Interviewer: What stands out at this site on the target?

Designer: A phenylalanine near the target's N-terminus. It is broad, greasy and aromatic, and much of the binder gathers around it. The target is a NifU N-terminal domain-containing protein from Elstera, annotated for iron-sulfur cluster assembly.

Interviewer: Here are the sequences, each numbered from its first residue.
Target: MLPYTAEIFQLSTEIPHLGHLPPPALTVTAVSPVCGSRITLSVRLAAGRVERFAWEVEACALGQASAALIGKRVVGWGATEINETAQVLETLLKSADPLPDAYDWLAPLIPARAVPQRHGSVLLPLRVFQKAF
Starting binder: QPKSYRERIIERAKEIIEKGKVDEAVDYLLREGGVYALPFLQEIQEKYGDKLSEENRKQLKEILEHLEAQ

In silico complex, binder last:
Amino acid sequence: MLPYTAEIFQLSTEIPHLGHLPPPALTVTAVSPVCGSRITLSVRLAAGRVERFAWEVEACALGQASAALIGKRVVGWGATEINETAQVLETLLKSADPLPDAYDWLAPLIPARAVPQRHGSVLLPLRVFQKAF
Amino acid sequence: QPKSYRERIIERAKEIIEKGKVDEAVDYLLREGGVYALPFLQEIQEKYGDKLSEENRKQLKEILEHLEAQ
Repeated sequence: MLPYTAEIFQLSTEIPHLGHLPPPALTVTAVSPVCGSRITLSVRLAAGRVERFAWEVEACALGQASAALIGKRVVGWGATEINETAQVLETLLKSADPLPDAYDWLAPLIPARAVPQRHGSVLLPLRVFQKAF
Repeated sequence: QPKSYRERIIERAKEIIEKGKVDEAVDYLLREGGVYALPFLQEIQEKYGDKLSEENRKQLKEILEHLEAQ
């Protein structure tokens, strides 16, 4: 049994912006092929940046925690910030390299290193925003 | 109407409990359910707490007390 921290479970209760936005918001869906997690995002962009969003999150507890961390921060990001964060998170999951100081808020996701089959779910919040650009 | 993700999680956990595998149900709910599992984890603590392994009893108590204190 892998340990699931109280912090991961607390984060899963804090996913912001659950729901959907009406038109003219763009709607995109991303699915993790290995675990079947699914996020449906409704997003409005302004000047190439996230202005507002809502989403439906169907993911395991680690994926829910990831959605909480990303969802609290993504308003105001453009494609550069989203892609850089996805690269940092991917490196965190696949290596023991230290996190850059600017990304220390991703540290709660370190336990996901032990469960490679869940990496798709953990990355999915960033993957769905990548599809909006 | 297809069952929601929350409904599927709860239904699966109930099937595991019906087989007498309360520890397995808690492990499943913690890993797969996250926020959607919370009310059923509270029910398991109340109804089946004495059937849990010491490890799961302690982990479940810590998680639920932490969330209740917030």

Designer: That phenylalanine is the target's Phe9. Binder residues Leu30, Leu38, Leu41, Ile63 and Leu67, from three helices, all touch it. Both the structures and the rankings here are computer predictions, judged at the binding interface; none of this is measured.

Interviewer: Start with Arg31Glu + Glu32Met, on the binder's second helix. What do the old residues do?

Designer: Arg31 lies against the target's Tyr4 and Arg118, with like charge close to Arg118, and its backbone hydrogen-bonds to the backbone of Ala61. Glu32 forms a salt bridge with Arg118. The mutant ranks better and becomes the incumbent. Glu31 now makes the salt bridge, keeping Tyr4 and the backbone bond, while Met32 covers Cys60 and Arg118. Tyr36 loses its contacts with Val57 and Gln64. Probably, removing the like charge beside Arg118 helps, but the pair can't be split.

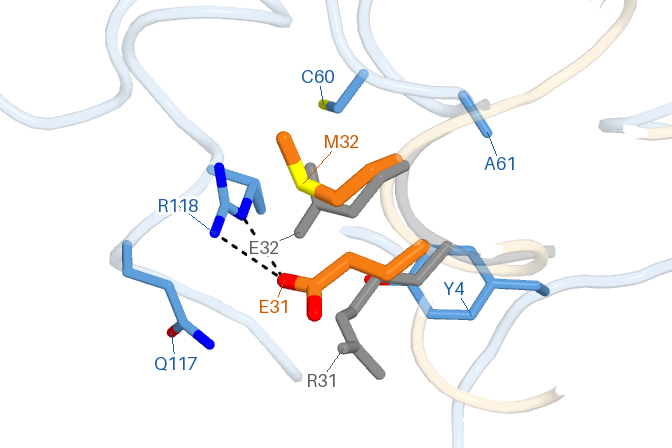
Arg31Glu + Glu32Met, with the old side chains gray, the new ones orange, and target residues Tyr4, Cys60, Ala61, Gln117 and Arg118 blue. Here and below, any dashes link polar atoms that lie close in one sampled model; a bond that most other predictions lack is treated as absent in the text.

Interviewer: Next, Leu38Gln + Ile63Arg, on helices three and four?

Designer: Both old side chains are greasy. Leu38 sits against the target's Phe9, and Ile63 against Phe9 and Ala6. This mutant ranks far worse, so the incumbent stays. The model can't place it with confidence, so there are no new contacts to read. A likely reason is that polar and charged groups suit this oily patch poorly, though the two substitutions aren't separated.

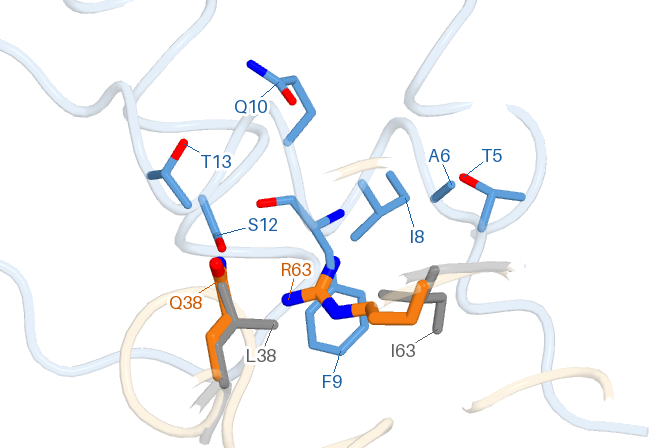
Leu38Gln + Ile63Arg, the variant laid onto the earlier design's pose, near target residues Ala6, Phe9, Gln10 and Thr13.

Interviewer: What about Leu38Ala alone?

Designer: That keeps the position nonpolar but trims the side chain that meets Phe9. By the model, the mutant is less likely to bind, by a plain margin, and it is dropped. Ala38 has no steady contact with the target. On helix four, Gln59 gives up its hydrogen bond to the backbone of Tyr4 and leans on Leu2 instead, and Ile63 loses Ala6. Alanine is probably just too small to reach Phe9.

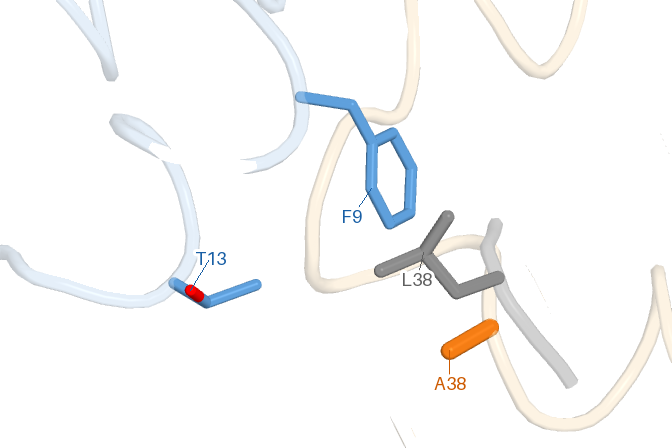
Leu38Ala, with target residues Phe9 and Thr13.

Interviewer: Now His66Phe + Leu67Glu, near the end of helix four.

Designer: In the incumbent, His66 rests on the target's Ala6, and Leu67 on Phe9 and Gln10. The double mutant ranks worse, and the incumbent holds. Phe66 moves to Gln10, while Glu67 merely grazes Thr13. Elsewhere, Tyr36 regains its contacts with Val57 and Gln64, but Leu30 loses Tyr4, Ile63 loses Ala6 and Gln70 loses Gln10. The likely cost is a charged group where a greasy one had met Phe9, although the phenylalanine may share the blame.

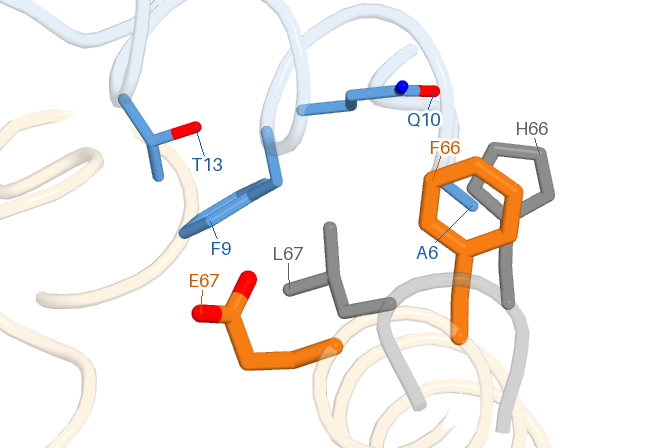
His66Phe + Leu67Glu, with target residues Ala6, Phe9, Gln10 and Thr13.

Interviewer: Ile63Phe puts an aromatic ring where isoleucine touches Ala6 and Phe9. How does it do?

Designer: It is computed to be strongly unfavorable, so isoleucine stays. Phe63 still meets Phe9 but no longer Ala6, and Gln59 loses its hydrogen bond to the backbone of Tyr4. Tyr36 does gain one to the backbone of Val57. The larger ring probably fits poorly in the space isoleucine fills.

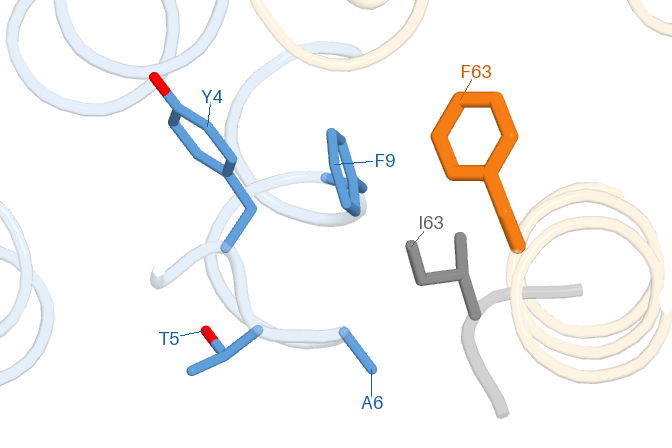
Ile63Phe, with target residues Tyr4, Ala6 and Phe9.

Interviewer: Then Ile9Val + Leu30Phe, on helices one and two?

Designer: Ile9 has no steady contact with the target; Leu30 lies against Tyr4 and Phe9. Together the substitutions rank better, and this mutant is the new incumbent. Phe30 touches the same two residues, Val9 still touches nothing steadily, and Leu41 now reaches Phe9. An aromatic side chain plausibly suits a spot lined by Tyr4 and Phe9, but Ile9Val came along, so the credit isn't settled.

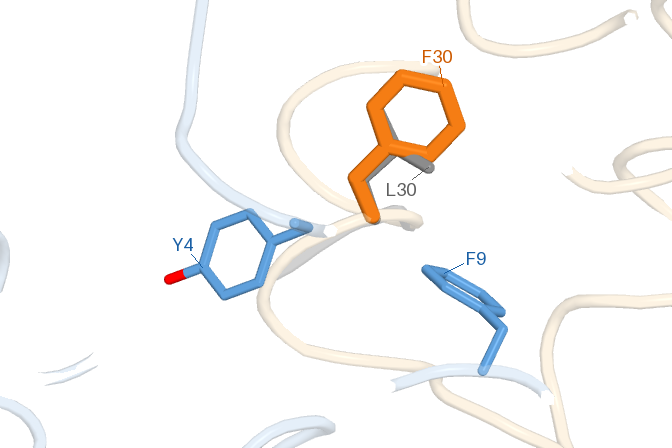
Leu30Phe, from the mutant Ile9Val + Leu30Phe, with target residues Tyr4 and Phe9.

Interviewer: And Gln59Trp, on helix four?

Designer: Here the side chain of Gln59 hydrogen-bonds to the backbone of the target's Leu2 and Tyr4. With tryptophan the mutant ranks far worse, and glutamine is kept. Trp59 holds the bond to Tyr4 and also lies against that residue, but the bond to Leu2 is gone. Tryptophan's bulk may be hard to accommodate here; the contacts alone hardly account for so large a drop.

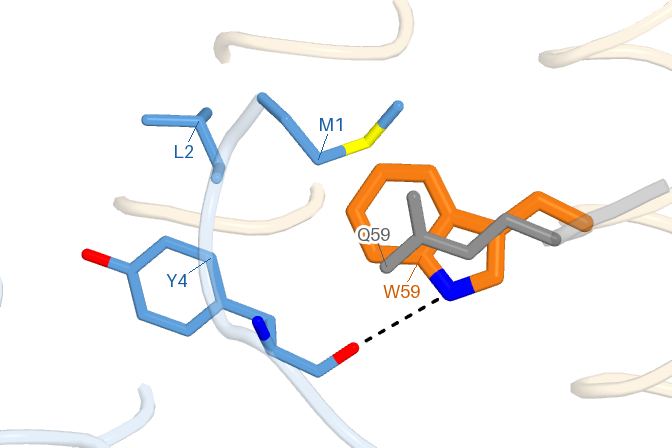
Gln59Trp, with target residues Met1, Leu2 and Tyr4.

Interviewer: Back to helix three: Leu38Ile, a swap of equal size.

Designer: Leu38 touches Phe9 and nothing else on the target. The substitution is computed to be strongly favorable, and the incumbent now carries Ile38. The listed contact is unchanged: Ile38 also sits against Phe9. The different branching may simply fit better, but the contacts don't show why the gain is so large.

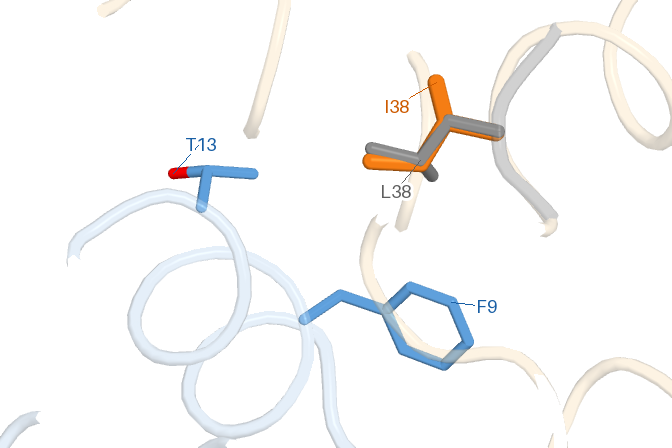
Leu38Ile, with target residues Phe9 and Thr13.

Interviewer: What of Phe30Trp + Val35His?

Designer: Phe30 now touches Met1, Tyr4 and Phe9. Val35, at the start of helix three, rests on Ser12 and Thr13 while its backbone hydrogen-bonds to Ser12 and Gln64. This mutant is far less likely to bind, by the model, and is set aside. His35 keeps all of that and adds side-chain hydrogen bonds to Gln64 and the backbone of Ser12, yet Trp30 keeps only Phe9, and Ile38 and Leu41 both lose Phe9. Tyr36 regains Val57 and Gln64. The larger Trp30 may disturb the greasy cluster, but the pair leaves that open.

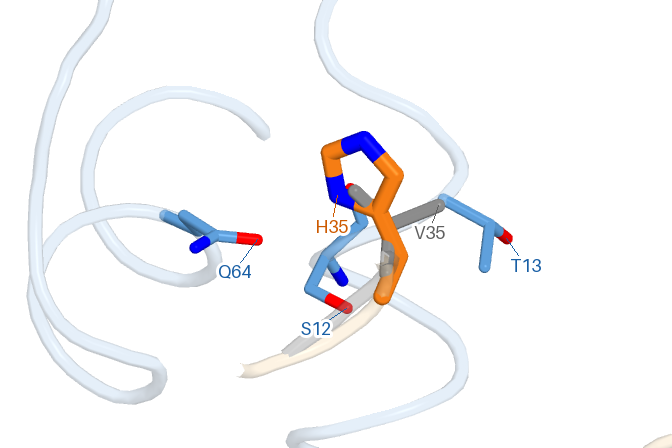
Val35His, from the mutant Phe30Trp + Val35His, with target residues Ser12, Thr13 and Gln64.

Interviewer: Val35Gln + Gln59Phe also changes position 35.

Designer: Yes, and it removes the Gln59 side chain that bonds to the backbone of Tyr4. The mutant ranks far worse than the incumbent, which remains. Gln35 keeps valine's contacts and adds a side-chain bond to the backbone of Ser12. Phe59 spreads over Leu2, Tyr4, Thr5 and Ala6. Asp27 and Tyr36 gain contacts too, but Ile63 and His66 lose Ala6, and Leu67 loses Phe9. More contacts at the changed positions don't rescue it; perhaps the bulky Phe59 crowds its neighbors.

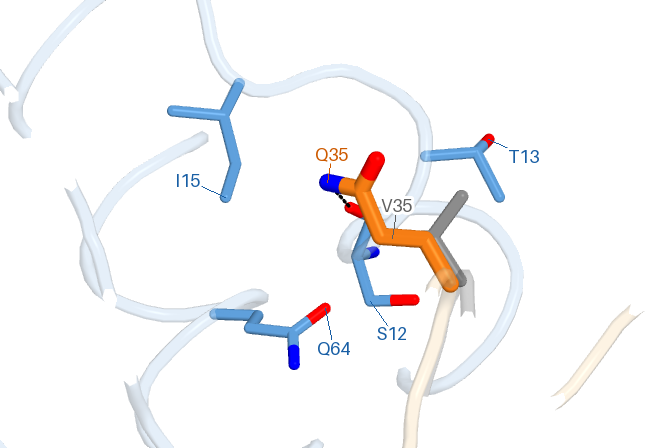
Val35Gln, from the mutant Val35Gln + Gln59Phe, with target residues Ser12, Thr13, Ile15 and Gln64.

Interviewer: Gly34Phe + His66Tyr reaches the loop between helices two and three.

Designer: Gly34 only skims Phe9, Ser12, Ala61 and Gln64, and His66 rests on Ala6 and Gln10. The outcome is strongly unfavorable, so neither substitution is carried on. No reliable pose comes back, leaving the new contacts unknown. Gly34 lies close to four target residues, so a large side chain there may well clash, but Tyr66 could contribute.

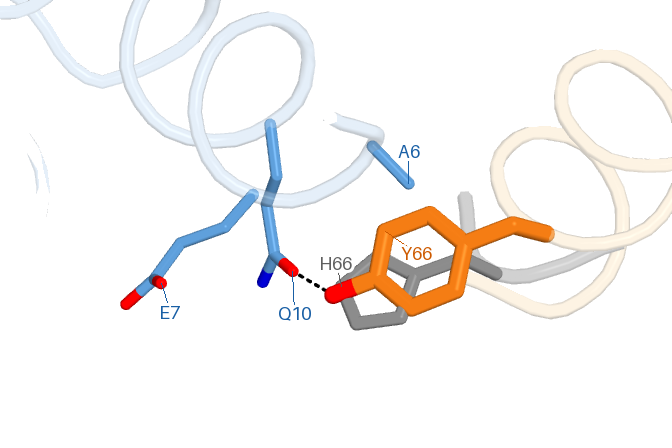
His66Tyr, from the mutant Gly34Phe + His66Tyr, with target residues Ala6, Glu7 and Gln10.

Interviewer: Would a smaller side chain do better, as in Gly34Val + Ile63Val?

Designer: The second substitution also shortens the side chain that touches Ala6 and Phe9. This mutant, too, falls far below the incumbent. Val34 finds no steady contact, and Val63 keeps Phe9 but not Ala6. On helix two, Phe30 loses Tyr4, and Met32 loses both Cys60 and Arg118. Even valine's modest bulk may be too much at position 34, though the smaller Val63 might be responsible instead.

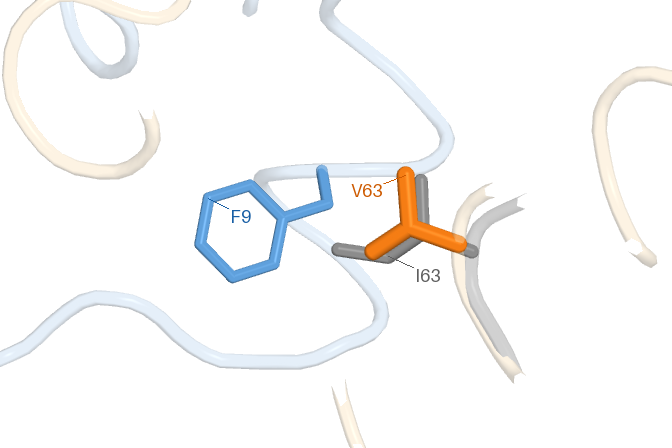
Ile63Val, from the mutant Gly34Val + Ile63Val, the old binder laid onto the new pose, with target residue Phe9.

Interviewer: Phe30Ile trades the ring touching Met1, Tyr4 and Phe9 for a branched side chain.

Designer: It ranks worse, though not drastically, and Phe30 stays. Ile30 still meets Tyr4 and Phe9 but loses Met1. Isoleucine is smaller and lacks the aromatic ring, which probably explains the loss.

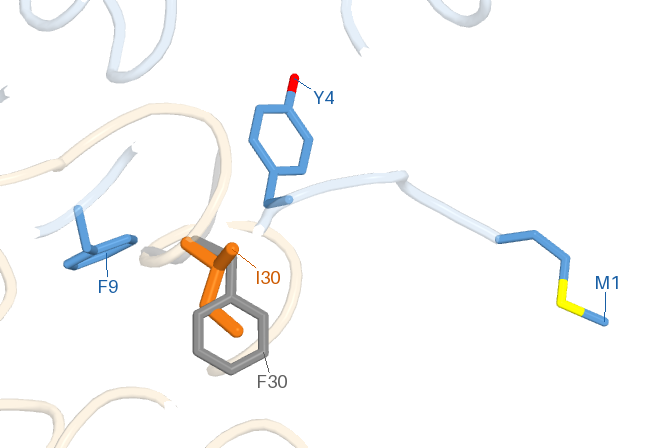
Phe30Ile, with target residues Met1, Tyr4 and Phe9.

Interviewer: Tyr5Val + Val35Asn, then.

Designer: Tyr5, on helix one, lies against Glu58 and Ala59, and its side chain hydrogen-bonds to the backbone of Ala59. Val35 has the contacts described before. The pair is far less likely to bind, by the model, and goes no further. Val5 keeps Glu58, with a backbone hydrogen bond to it, but loses Ala59. Asn35 matches valine's contacts, and Tyr36 gains Gln64. Valine can't replace tyrosine's side-chain hydrogen bond, a likely part of the cost; how much Asn35 adds is unclear.

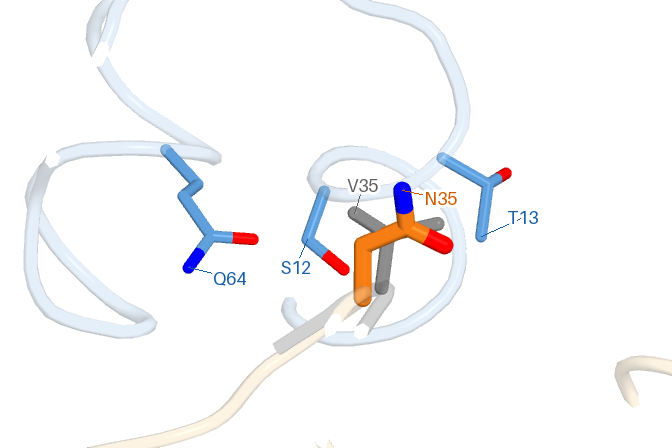
Val35Asn, from the mutant Tyr5Val + Val35Asn, with target residues Ser12, Thr13 and Gln64.

Interviewer: Phe30Trp came up earlier with a partner. What happens on its own?

Designer: The starting contacts are again Met1, Tyr4 and Phe9. Alone, the substitution still ranks far worse, and the incumbent is unchanged. Trp30 holds only Phe9, while Ile38 and Leu41 lose it. So tryptophan by itself is enough for a large predicted loss, probably because it is too big for this spot. What Val35His did in the earlier pair remains unknown.

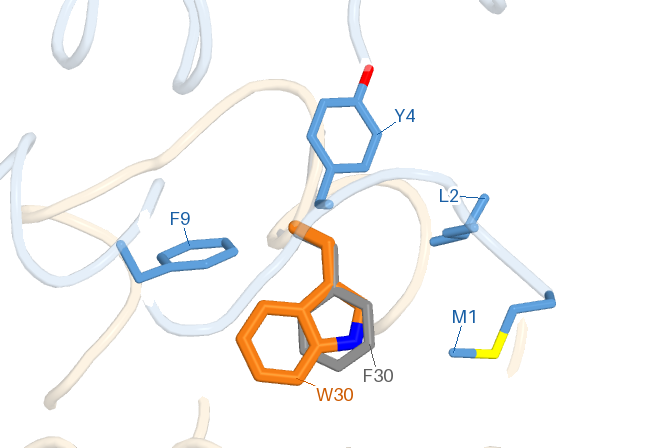
Phe30Trp, with target residues Met1, Leu2, Tyr4 and Phe9.

Interviewer: Asn56Asp + Glu62Arg sits on helix four, away from the main contacts.

Designer: Asn56 touches nothing steadily, and Glu62 just brushes Ala6. Even so, the mutant is computed to be strongly unfavorable, and both old residues stay. The model gives no trustworthy pose. Both substitutions alter charge, but the contacts offer no explanation for the drop.

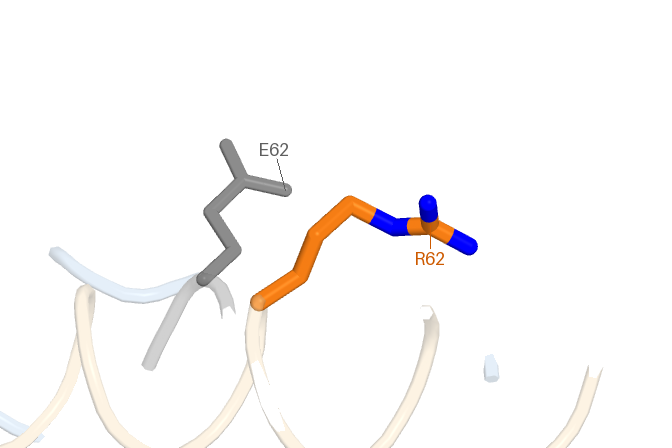
Glu62Arg, from the mutant Asn56Asp + Glu62Arg, the variant laid onto the earlier design's pose, with no target residue close enough to be drawn.

Interviewer: Glu31Phe + Asn56Thr removes the acid facing Arg118.

Designer: Glu31 has that salt bridge, touches Tyr4 and bonds backbone to backbone with Ala61. Without it the mutant ranks far worse, and Glu31 is retained. Phe31 keeps the backbone bond and lies against Leu62, Val115 and Arg118. Thr56 touches nothing steadily. Tyr5 and Gln59 lose their side-chain hydrogen bonds, and Phe30 loses Tyr4, while Tyr36 gains Val57. Losing the negative charge opposite Arg118 is a likely cause, with Asn56Thr not ruled out.

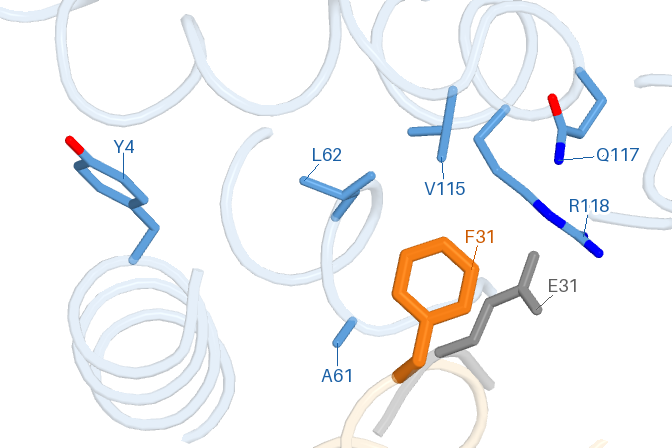
Glu31Phe, from the mutant Glu31Phe + Asn56Thr, with target residues Tyr4, Ala61, Leu62, Val115, Gln117 and Arg118.

Interviewer: Does a larger greasy residue suit position 35? The mutant is Val35Leu + Ile63Val.

Designer: Val35 meets Ser12 and Thr13, and Ile63 meets Ala6 and Phe9. The model puts this pair far below the incumbent, which survives. Leu35 keeps the backbone bonds but touches only Thr13, and Val63 again loses Ala6. Tyr5 loses its bond to Ala59, Phe30 loses Tyr4 and Leu67 loses Phe9; Tyr36 gains Val57. Leucine may be too large and valine too small, but the pair can't say which matters.

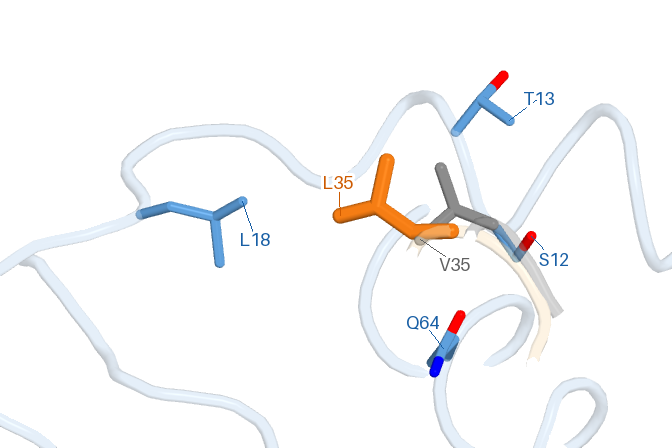
Val35Leu, from the mutant Val35Leu + Ile63Val, with target residues Ser12, Thr13, Leu18 and Gln64.

Interviewer: And Gly34Phe + Gln59Ser?

Designer: Gly34 skims Phe9, Ser12, Ala61 and Gln64, and Gln59 bonds to the backbone of Tyr4. The result is again far worse, and the incumbent stands. With no dependable pose, the contacts can't be compared. Bulk at position 34 is the likelier problem, but the shorter Ser59 may also matter.

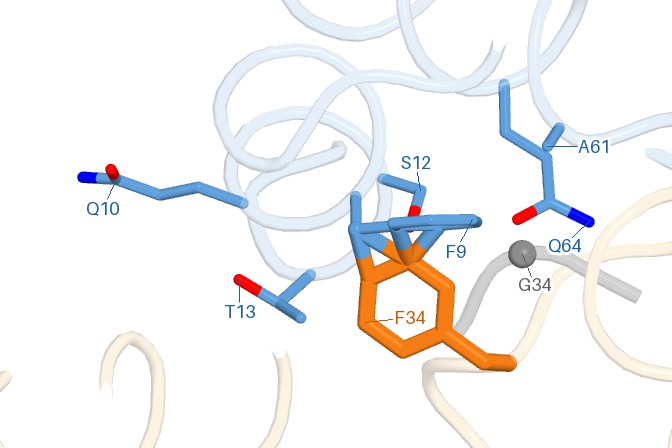
Gly34Phe, from the mutant Gly34Phe + Gln59Ser, with target residues Phe9, Ser12, Thr13, Ala61 and Gln64.

Interviewer: So which design comes out on top?

Designer: The incumbent from Leu38Ile. It carries Ile9Val, Leu30Phe, Arg31Glu, Glu32Met and Leu38Ile, and it ranks far better than the start.
Final binder: QPKSYRERVIERAKEIIEKGKVDEAVDYLFEMGGVYAIPFLQEIQEKYGDKLSEENRKQLKEILEHLEAQ

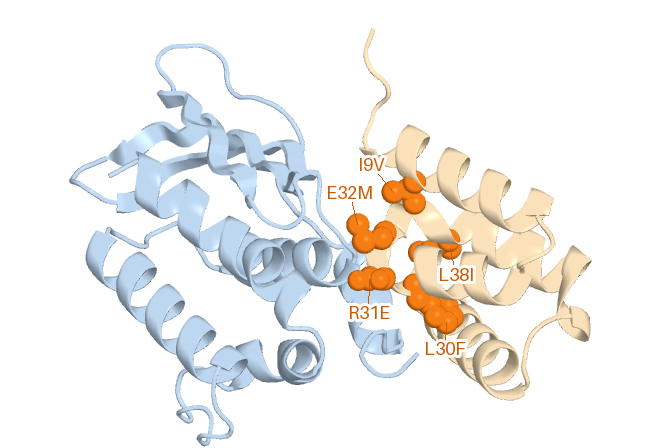
The whole final complex, with the target pale blue, the binder pale orange, and the side chains that differ from the start as orange spheres.

Interviewer: What does this target want from a binder?

Designer: The predictions favor a well-fitted greasy cluster around Phe9. At position 38, isoleucine ranks above leucine, and leucine above alanine. At 30, phenylalanine beats isoleucine plainly and tryptophan by far; its edge over leucine was seen only alongside Ile9Val. Position 63 favors isoleucine: phenylalanine alone is far worse, and valine appears only in failing pairs. Leu67 seems best left greasy, though its one test was shared with His66Phe.

Around that cluster, polarity has to match. Glu31 opposite Arg118, with Met32 beside it, is favored as a pair. Gln59 should keep its side-chain bond to the backbone of Tyr4; tryptophan there is far worse even alone. Tyr5 probably deserves the same care, on the evidence of one pair.

Avoid side chains at Gly34: phenylalanine, twice, and valine all rank far worse, though always with a partner. Keep Val35 as well, more tentatively, since histidine, glutamine, asparagine and leucine were never tried alone. And a new contact is no guarantee: several mutants gain some and still rank far lower.